Substitutions in a minibinder against a bacterial type I restriction enzyme R protein N-terminal domain-containing protein

Target sequence: MQFLNFPTYHFRFKNSENKTHIFDEIRKKFVVLQPEEWVRQHVVQYLLHEKNYPKSLINVEKELKVNGLNKRYDVVVYRPDGSIFLVVECKAPTVSISQATFDQIARYNMTLNATILMVTNGISHYYCMVDFQAQQYRFLKTLPDYSIVK

Starting minibinder, 86 residues: MMIEIKQGPNEMIIRLVDDGKVLIELKFVPGEPFVLSRADVSDELVESFIKAVAEIFKKMQGEEEAREFLYNAELGKRLGLWRRFR

Here is the predicted structure of the unmutated complex.
């Protein structure tokens, strides 16, 4: 059994129509459980309880325009002014995250002009500060607490 | 009825809860047999609970993890680790 590299959180499950569902606190409904969803729900709890991200500013499975195309993001967190502060890409725990894979994700998402990009498979967590104007990014050792948003 | 999972870094606690009352609790630590505690509920409900948890593990990590769960649940039963809440 593989445990995710997160603090302890509670999750609710039910079976419906021969499928297992997990409760999503942000969307206030049960959604179909998949390995990536398991990671996504942990990220939500992490943002809420460890980093003090406001629940009302967290969006799950949000569709955004990137490079002229619509893309659905696992988690998007806004600033109060409506700009994007954090974007999270979740992978199933069995998916490895390499530097090359992270570079590809970061470059694709630079036009969002998010301040921080997080990529995780629930085991390894990566964070970077994104500078859209300079077209570059810098790794962070930890995800900043939401309190840095002014 | 709801299944609740409390997952920490060293253990997982899985509960069947009905109206705030815990009817079945399963605790496991990697590499150890599962410990199950139950209220005065039917054996049929306990077996249904075990099947439901196996489906959750199948969806989280795959078929092998579900089989491992079922094996460890049966092992815990055979070792006398299934007991009533006090």

The target was a bacterial protein containing a type I restriction enzyme R protein N-terminal domain. The site included its N-terminal loop, with Met1, Gln2 and Phe3, and a strand running from Tyr9 to Ser16. Beyond these lay Asn18 and Leu33 in loops, Lys19, Thr20 and Phe30 in strands, and the helical residues Trp38 and His42.

All structures and outcomes described here came from computation, and none from experiment. Each mutant was built from and compared with the best design up to that point, called the reference. The first reference was the starting design, which had no reliably predicted position on the target. Substitutions always refer to the binder.

1. Valine in place of Glu4, together with threonine in place of Ile56, came out behind in the prediction. The substitutions removed a charge from the binder's first strand and made its first helix more polar. Neither mutant nor reference could be placed with confidence, so there were no contacts to explain the difference.

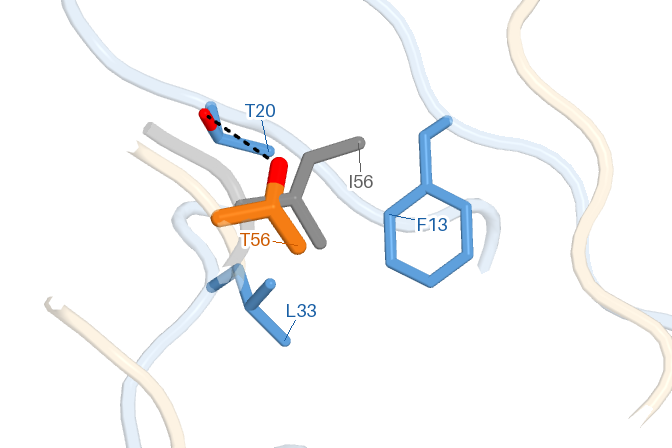
Threonine in place of binder Ile56 near target Phe13, Thr20 and Leu33, with the old side chain gray, the new one orange and target residues blue. The close-ups each come from a single predicted structure, whose polar contacts are dashed; the text goes by what most predictions agree on, which may be fewer bonds.

2. Histidine in place of Gly8 and aspartate in place of Lys59 were computed to be unfavorable. Again no dependable complex emerged. Losing a flexible loop glycine or reversing a charge on the first helix might have been responsible, but the effects could not be separated.

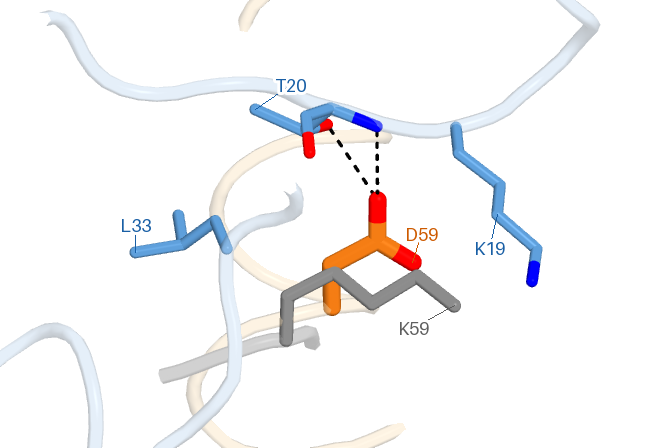
Aspartate in place of binder Lys59, with target Lys19, Thr20 and Leu33.

3. With valine in place of Ile56 alone, the mutant was expected to be a weaker binder. Valine kept the branched, nonpolar character but was a carbon smaller, which suggested that size mattered here. The binding mode remained undefined, and the starting design stayed the reference.

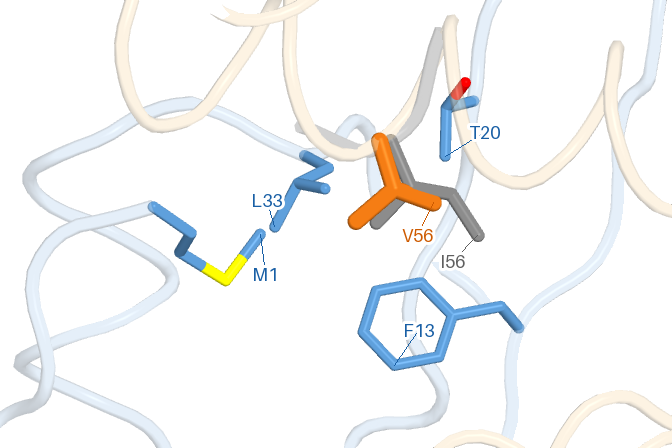
Valine in place of binder Ile56, with target Met1, Phe13, Thr20 and Leu33.

4. Phenylalanine in place of Lys6 and glutamine in place of Glu55 came out far ahead in the prediction. The binder now had a defined position. Its Phe6, on the first strand, lay against target His10, while its Gln55, on the first helix, hydrogen-bonded to target Thr20 and the backbone of target Lys19. An aromatic ring plausibly suited the flat histidine better than a flexible lysine did, and the glutamine amide could donate hydrogen bonds where glutamate could not. Neither substitution was tested alone, and both were carried forward in the new reference.

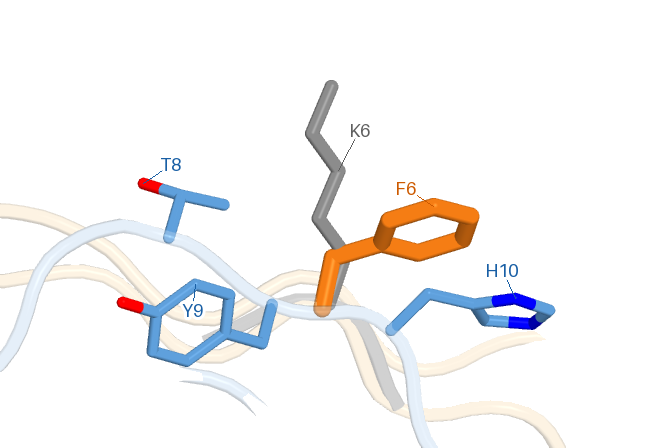
Phenylalanine in place of binder Lys6, with target Thr8, Tyr9 and His10.

5. Methionine in place of Phe85 came out about level with the reference. Neither side chain, in a loop near the binder's C terminus, made lasting contact with the target. Elsewhere, binder Met60 lost its contact with target Leu33, at no evident cost. The substitution was not kept.

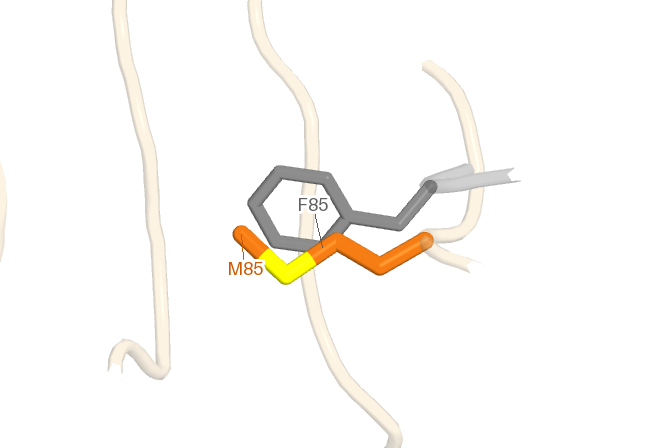
Methionine in place of binder Phe85, with no target residue near enough to draw.

6. Valine in place of Met2, paired with threonine in place of Gly8, was computed to be strongly unfavorable. In the reference, binder Met2 rested against target Arg12, Lys14 and Phe30, while binder Gly8 only grazed target Phe3 and Thr8. The mutant had no reliable placement. Valine may have been too short to reach the methionine's partners, or threonine may have crowded the loop.

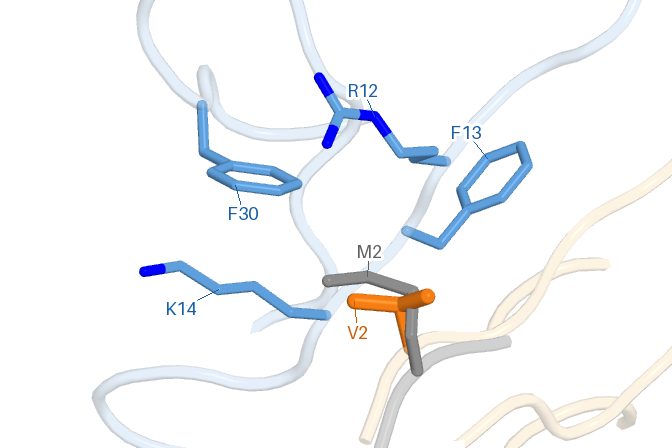
Valine in place of binder Met2, with target Arg12, Phe13, Lys14 and Phe30.

7. Threonine in place of Ile56, this time alone, was expected to give a much weaker binder. The isoleucine had packed against target Phe13 and Thr20, and without it the complex became uncertain. A smaller side chain bearing a hydroxyl probably made a poor partner for the phenyl ring. Together with the earlier valine mutant, this suggested a need for both bulk and hydrophobicity.

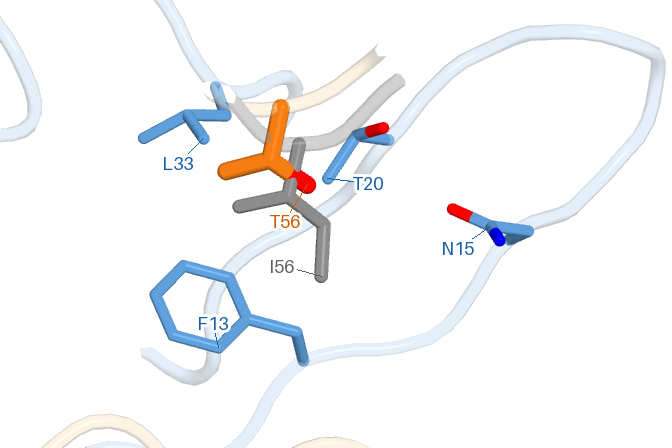
Threonine in place of binder Ile56, with target Phe13, Asn15, Thr20 and Leu33.

8. The mutant with tyrosine in place of Met2 came out far behind in the prediction. The methionine's contacts with target Arg12, Lys14 and Phe30 gave way to no well-defined arrangement. A flexible, nonpolar chain could presumably fit along the hydrocarbon stems of arginine and lysine in a way that a rigid phenol ring could not.

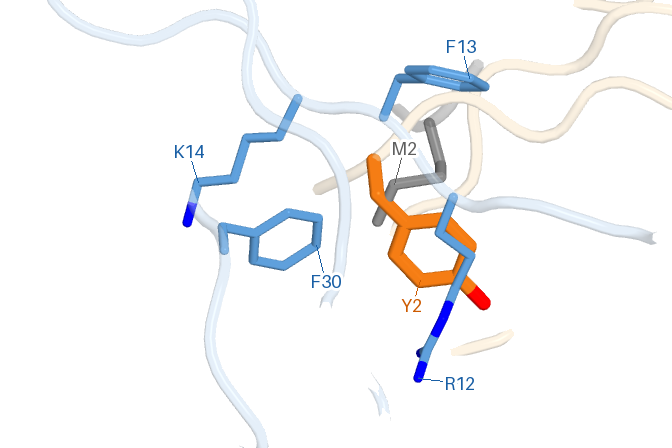
Tyrosine in place of binder Met2, with target Arg12, Phe13, Lys14 and Phe30.

9. Methionine in place of Gln7 and threonine in place of Ile56 were together computed to be highly unfavorable. Binder Gln7 had lain against target Phe3 and Trp38 and shared a backbone hydrogen bond with target Tyr9. The mutant could not be positioned reliably. Because the threonine alone had already caused a large setback, this pair revealed little about the methionine.

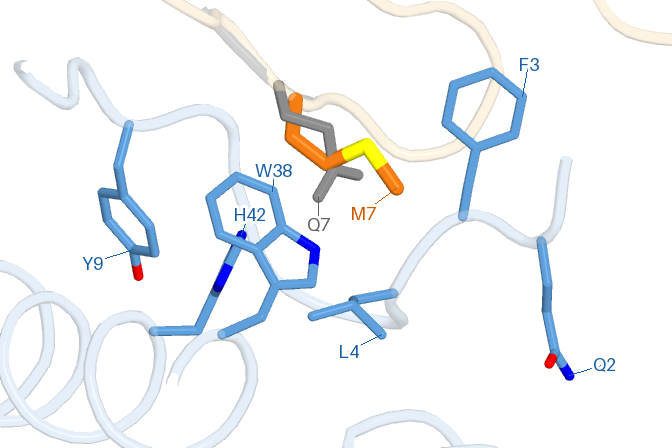
Methionine in place of binder Gln7, with target Gln2, Phe3, Leu4, Tyr9, Trp38 and His42.

10. With serine in place of Phe6 and tyrosine in place of Phe57, a much weaker binder was expected. In the reference, binder Phe6 met target His10 and binder Phe57 met target Met1, whereas the mutant lacked a trustworthy binding mode. Serine removed the ring beside the histidine, and tyrosine added a hydroxyl to a nonpolar contact. Either could have done the damage.

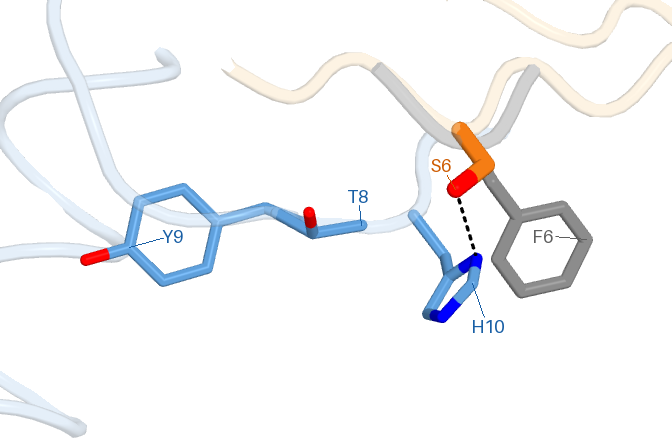
Serine in place of binder Phe6, with target Thr8, Tyr9 and His10.

11. Histidine in place of Phe6, combined with tyrosine in place of Met60, came out far behind in the prediction. Binder Met60 had nestled among target Phe13, Leu33 and Trp38, and the mutant's own position was uncertain. Tyrosine may have been too bulky and rigid for that hydrophobic patch, or the more polar histidine may have been a poorer partner for target His10.

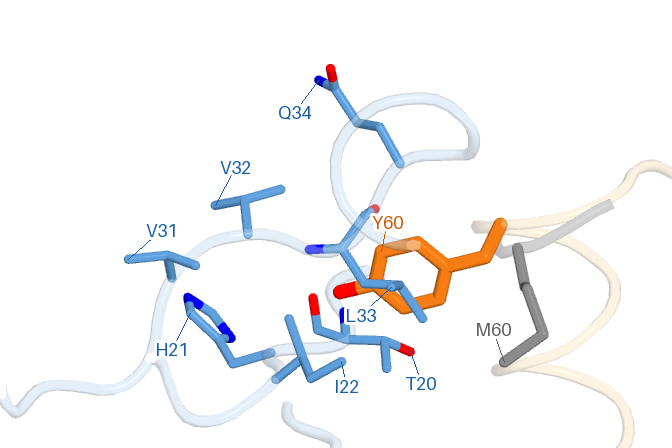
Tyrosine in place of binder Met60, overlaid on the reference's pose, with target residues including Thr20, Ile22, Val31 and Leu33.

12. Valine in place of Leu26 and tyrosine in place of Gln61 were computed to be strongly unfavorable. Binder Gln61 had touched target Gln2 and hydrogen-bonded to its backbone. The tyrosine instead lay against target Met1 and hydrogen-bonded to target Trp38. Binder Ile3 and Glu65 gained contacts with target Phe13 and Met1, respectively, but binder Lys59 parted from target Thr20, and binder Gln55 and Glu68 lost their hydrogen bonds to the backbones of target Lys19 and Met1. The new contacts apparently did not make up for the old. Binder position 26 had no persistent target contact either way, though valine there might have loosened the fold.

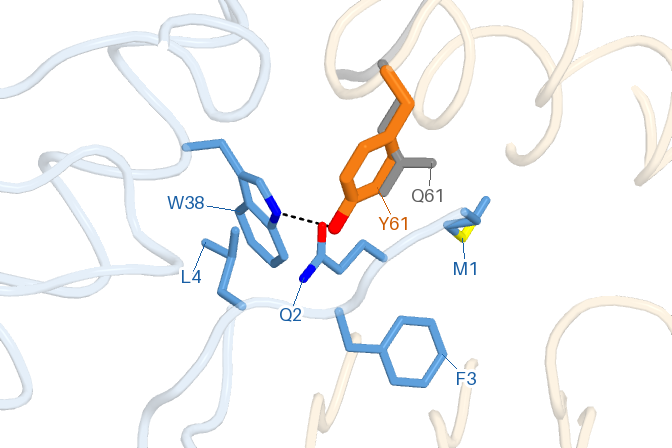
Tyrosine in place of binder Gln61, with target Met1, Gln2, Phe3, Leu4 and Trp38.

13. Methionine in place of Gln7, now by itself, was expected to make a far weaker binder. No dependable complex replaced the one in which glutamine met target Phe3 and Trp38. Methionine could in principle have kept the backbone hydrogen bond to target Tyr9, so the amide's shape or polarity seemed important, though the contacts did not show why.

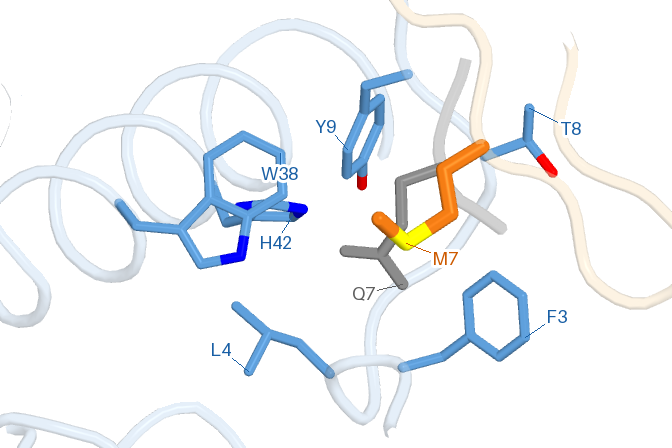
Methionine in place of binder Gln7, with target Phe3, Leu4, Thr8, Tyr9, Trp38 and His42.

14. Aspartate in place of Phe34 came out far behind in the prediction. This binder loop residue had been in contact with target Met1, and the mutant had no clear position. A small, charged carboxylate was probably ill suited to the nonpolar methionine, and removing the ring may also have disturbed the binder's own packing.

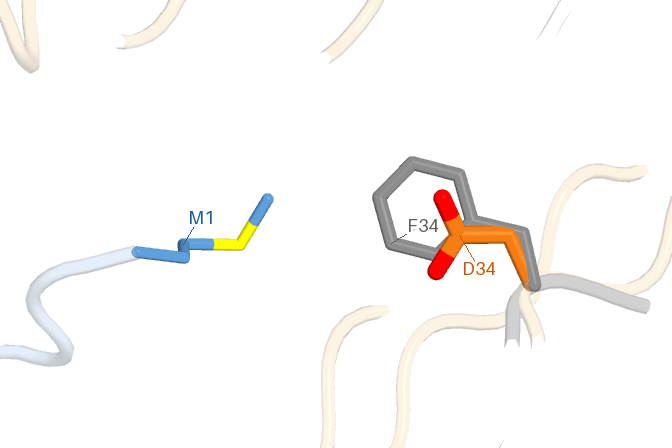
Aspartate in place of binder Phe34, with target Met1.

15. The combination of valine in place of Phe28 and threonine in place of Phe57 was computed to be very unfavorable. Both rings had lain against target Met1, and binder Phe28, on the third strand, also reached target Phe3. The mutant could not be placed with any certainty. Shrinking both side chains likely removed much of the hydrophobic surface that held the target's N terminus, although their separate shares were unknown.

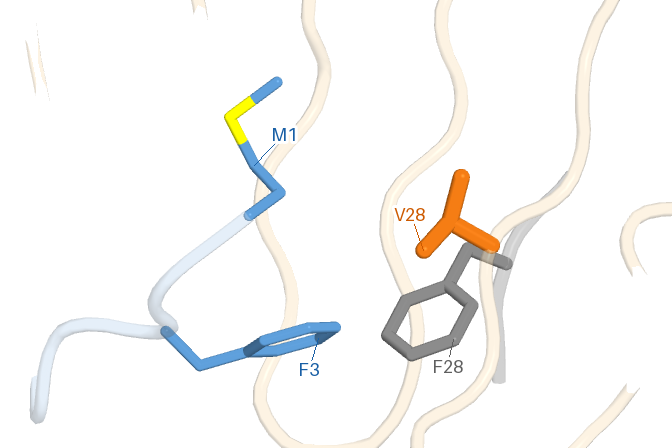
Valine in place of binder Phe28, with target Met1 and Phe3.

16. With tyrosine in place of Ser37, the mutant was expected to be a stronger binder. Neither residue, on the binder's fourth strand, touched the target consistently. Elsewhere, binder Met60, Gln61 and Glu65 gained packing against target Met1, while binder Met60 left target Leu33 and binder Glu68 lost its hydrogen bond to the backbone of target Met1. The benefit was presumably indirect, perhaps through closer packing around the target's N terminus. This mutant became the reference.

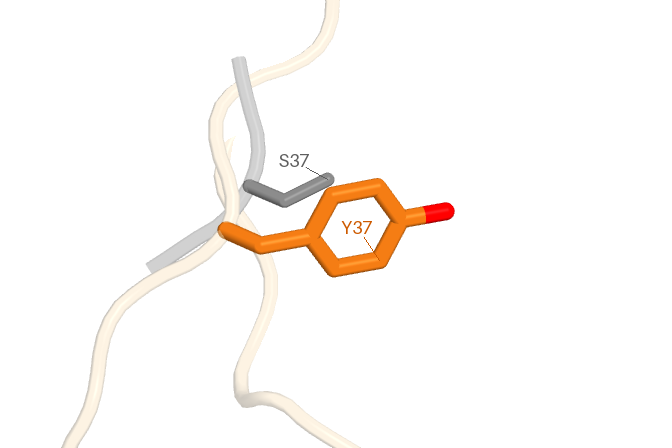
Tyrosine in place of binder Ser37, with no target residue near enough to draw.

17. Isoleucine in place of Gly8 and tryptophan in place of Phe57 came out far behind the new reference in the prediction. The glycine had only brushed target Phe3 and Thr8, and the phenylalanine had rested on target Met1. No reliable arrangement was found for the mutant. Both substitutions added bulk, so crowding at either position was a possible cause.

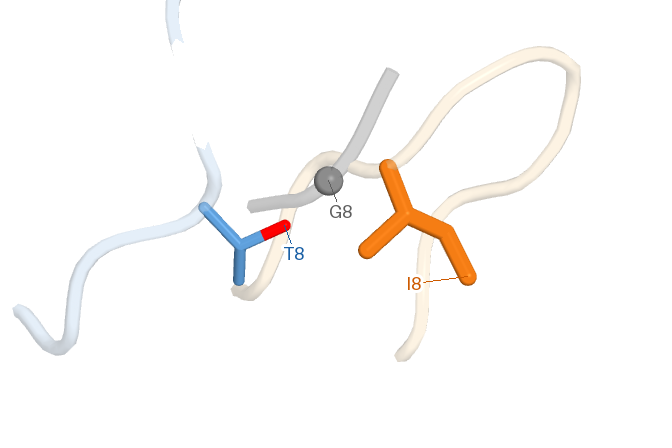
Isoleucine in place of binder Gly8, with target Thr8.

The best design overall was mutant 16, which carried phenylalanine in place of Lys6, tyrosine in place of Ser37 and glutamine in place of Glu55. It came out far ahead of the starting design, and its interface was predicted with confidence.

Final sequence: MMIEIFQGPNEMIIRLVDDGKVLIELKFVPGEPFVLYRADVSDELVESFIKAVAQIFKKMQGEEEAREFLYNAELGKRLGLWRRFR

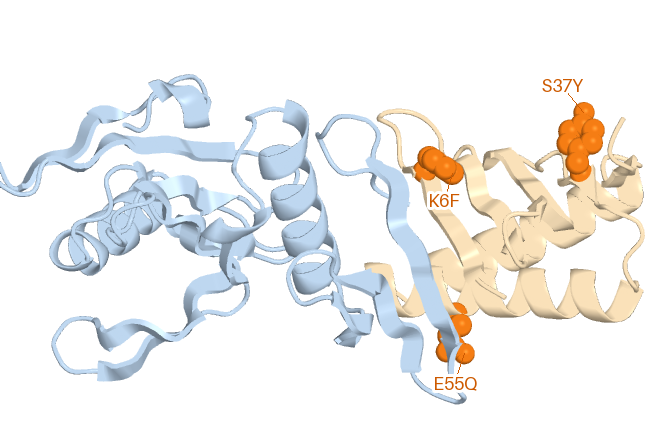
The whole final complex, with the target pale blue, the binder pale orange and the side chains that differ from the start as orange spheres.

The predictions favored a binder whose first strand paired with the target's strand, with backbone hydrogen bonds from binder Ile3, Ile5 and Gln7 to target Phe13, Phe11 and Tyr9, respectively. Along that strand they favored a flexible, nonpolar methionine at position 2 and glutamine at position 7. Phenylalanine at binder position 6, against target His10, was favored jointly with glutamine at 55, whose final hydrogen-bond partners were target Thr20 and the backbones of target Ser16 and Lys19.

On the binder's first helix, the favored design set hydrophobic Ile56 against target Phe13 and Thr20, and Met60 against target Met1, Phe13 and Trp38. Binder Lys59 and Gln61 supplied hydrogen bonds to the target backbone. The target's N terminus was best served by nonpolar surroundings, including binder Met12, Phe28 and Phe57, with Phe34 retained. Tyrosine at binder position 37 helped without steady contact of its own.

The predictions argued against smaller or polar side chains at binder position 56, tyrosine at 2, methionine at 7 and aspartate at 34. Replacing binder Phe6, Gly8, Phe28, Phe57, Lys59, Met60 or Gln61 was also disfavored, but only in paired substitutions, so the need for each of those residues remained less certain.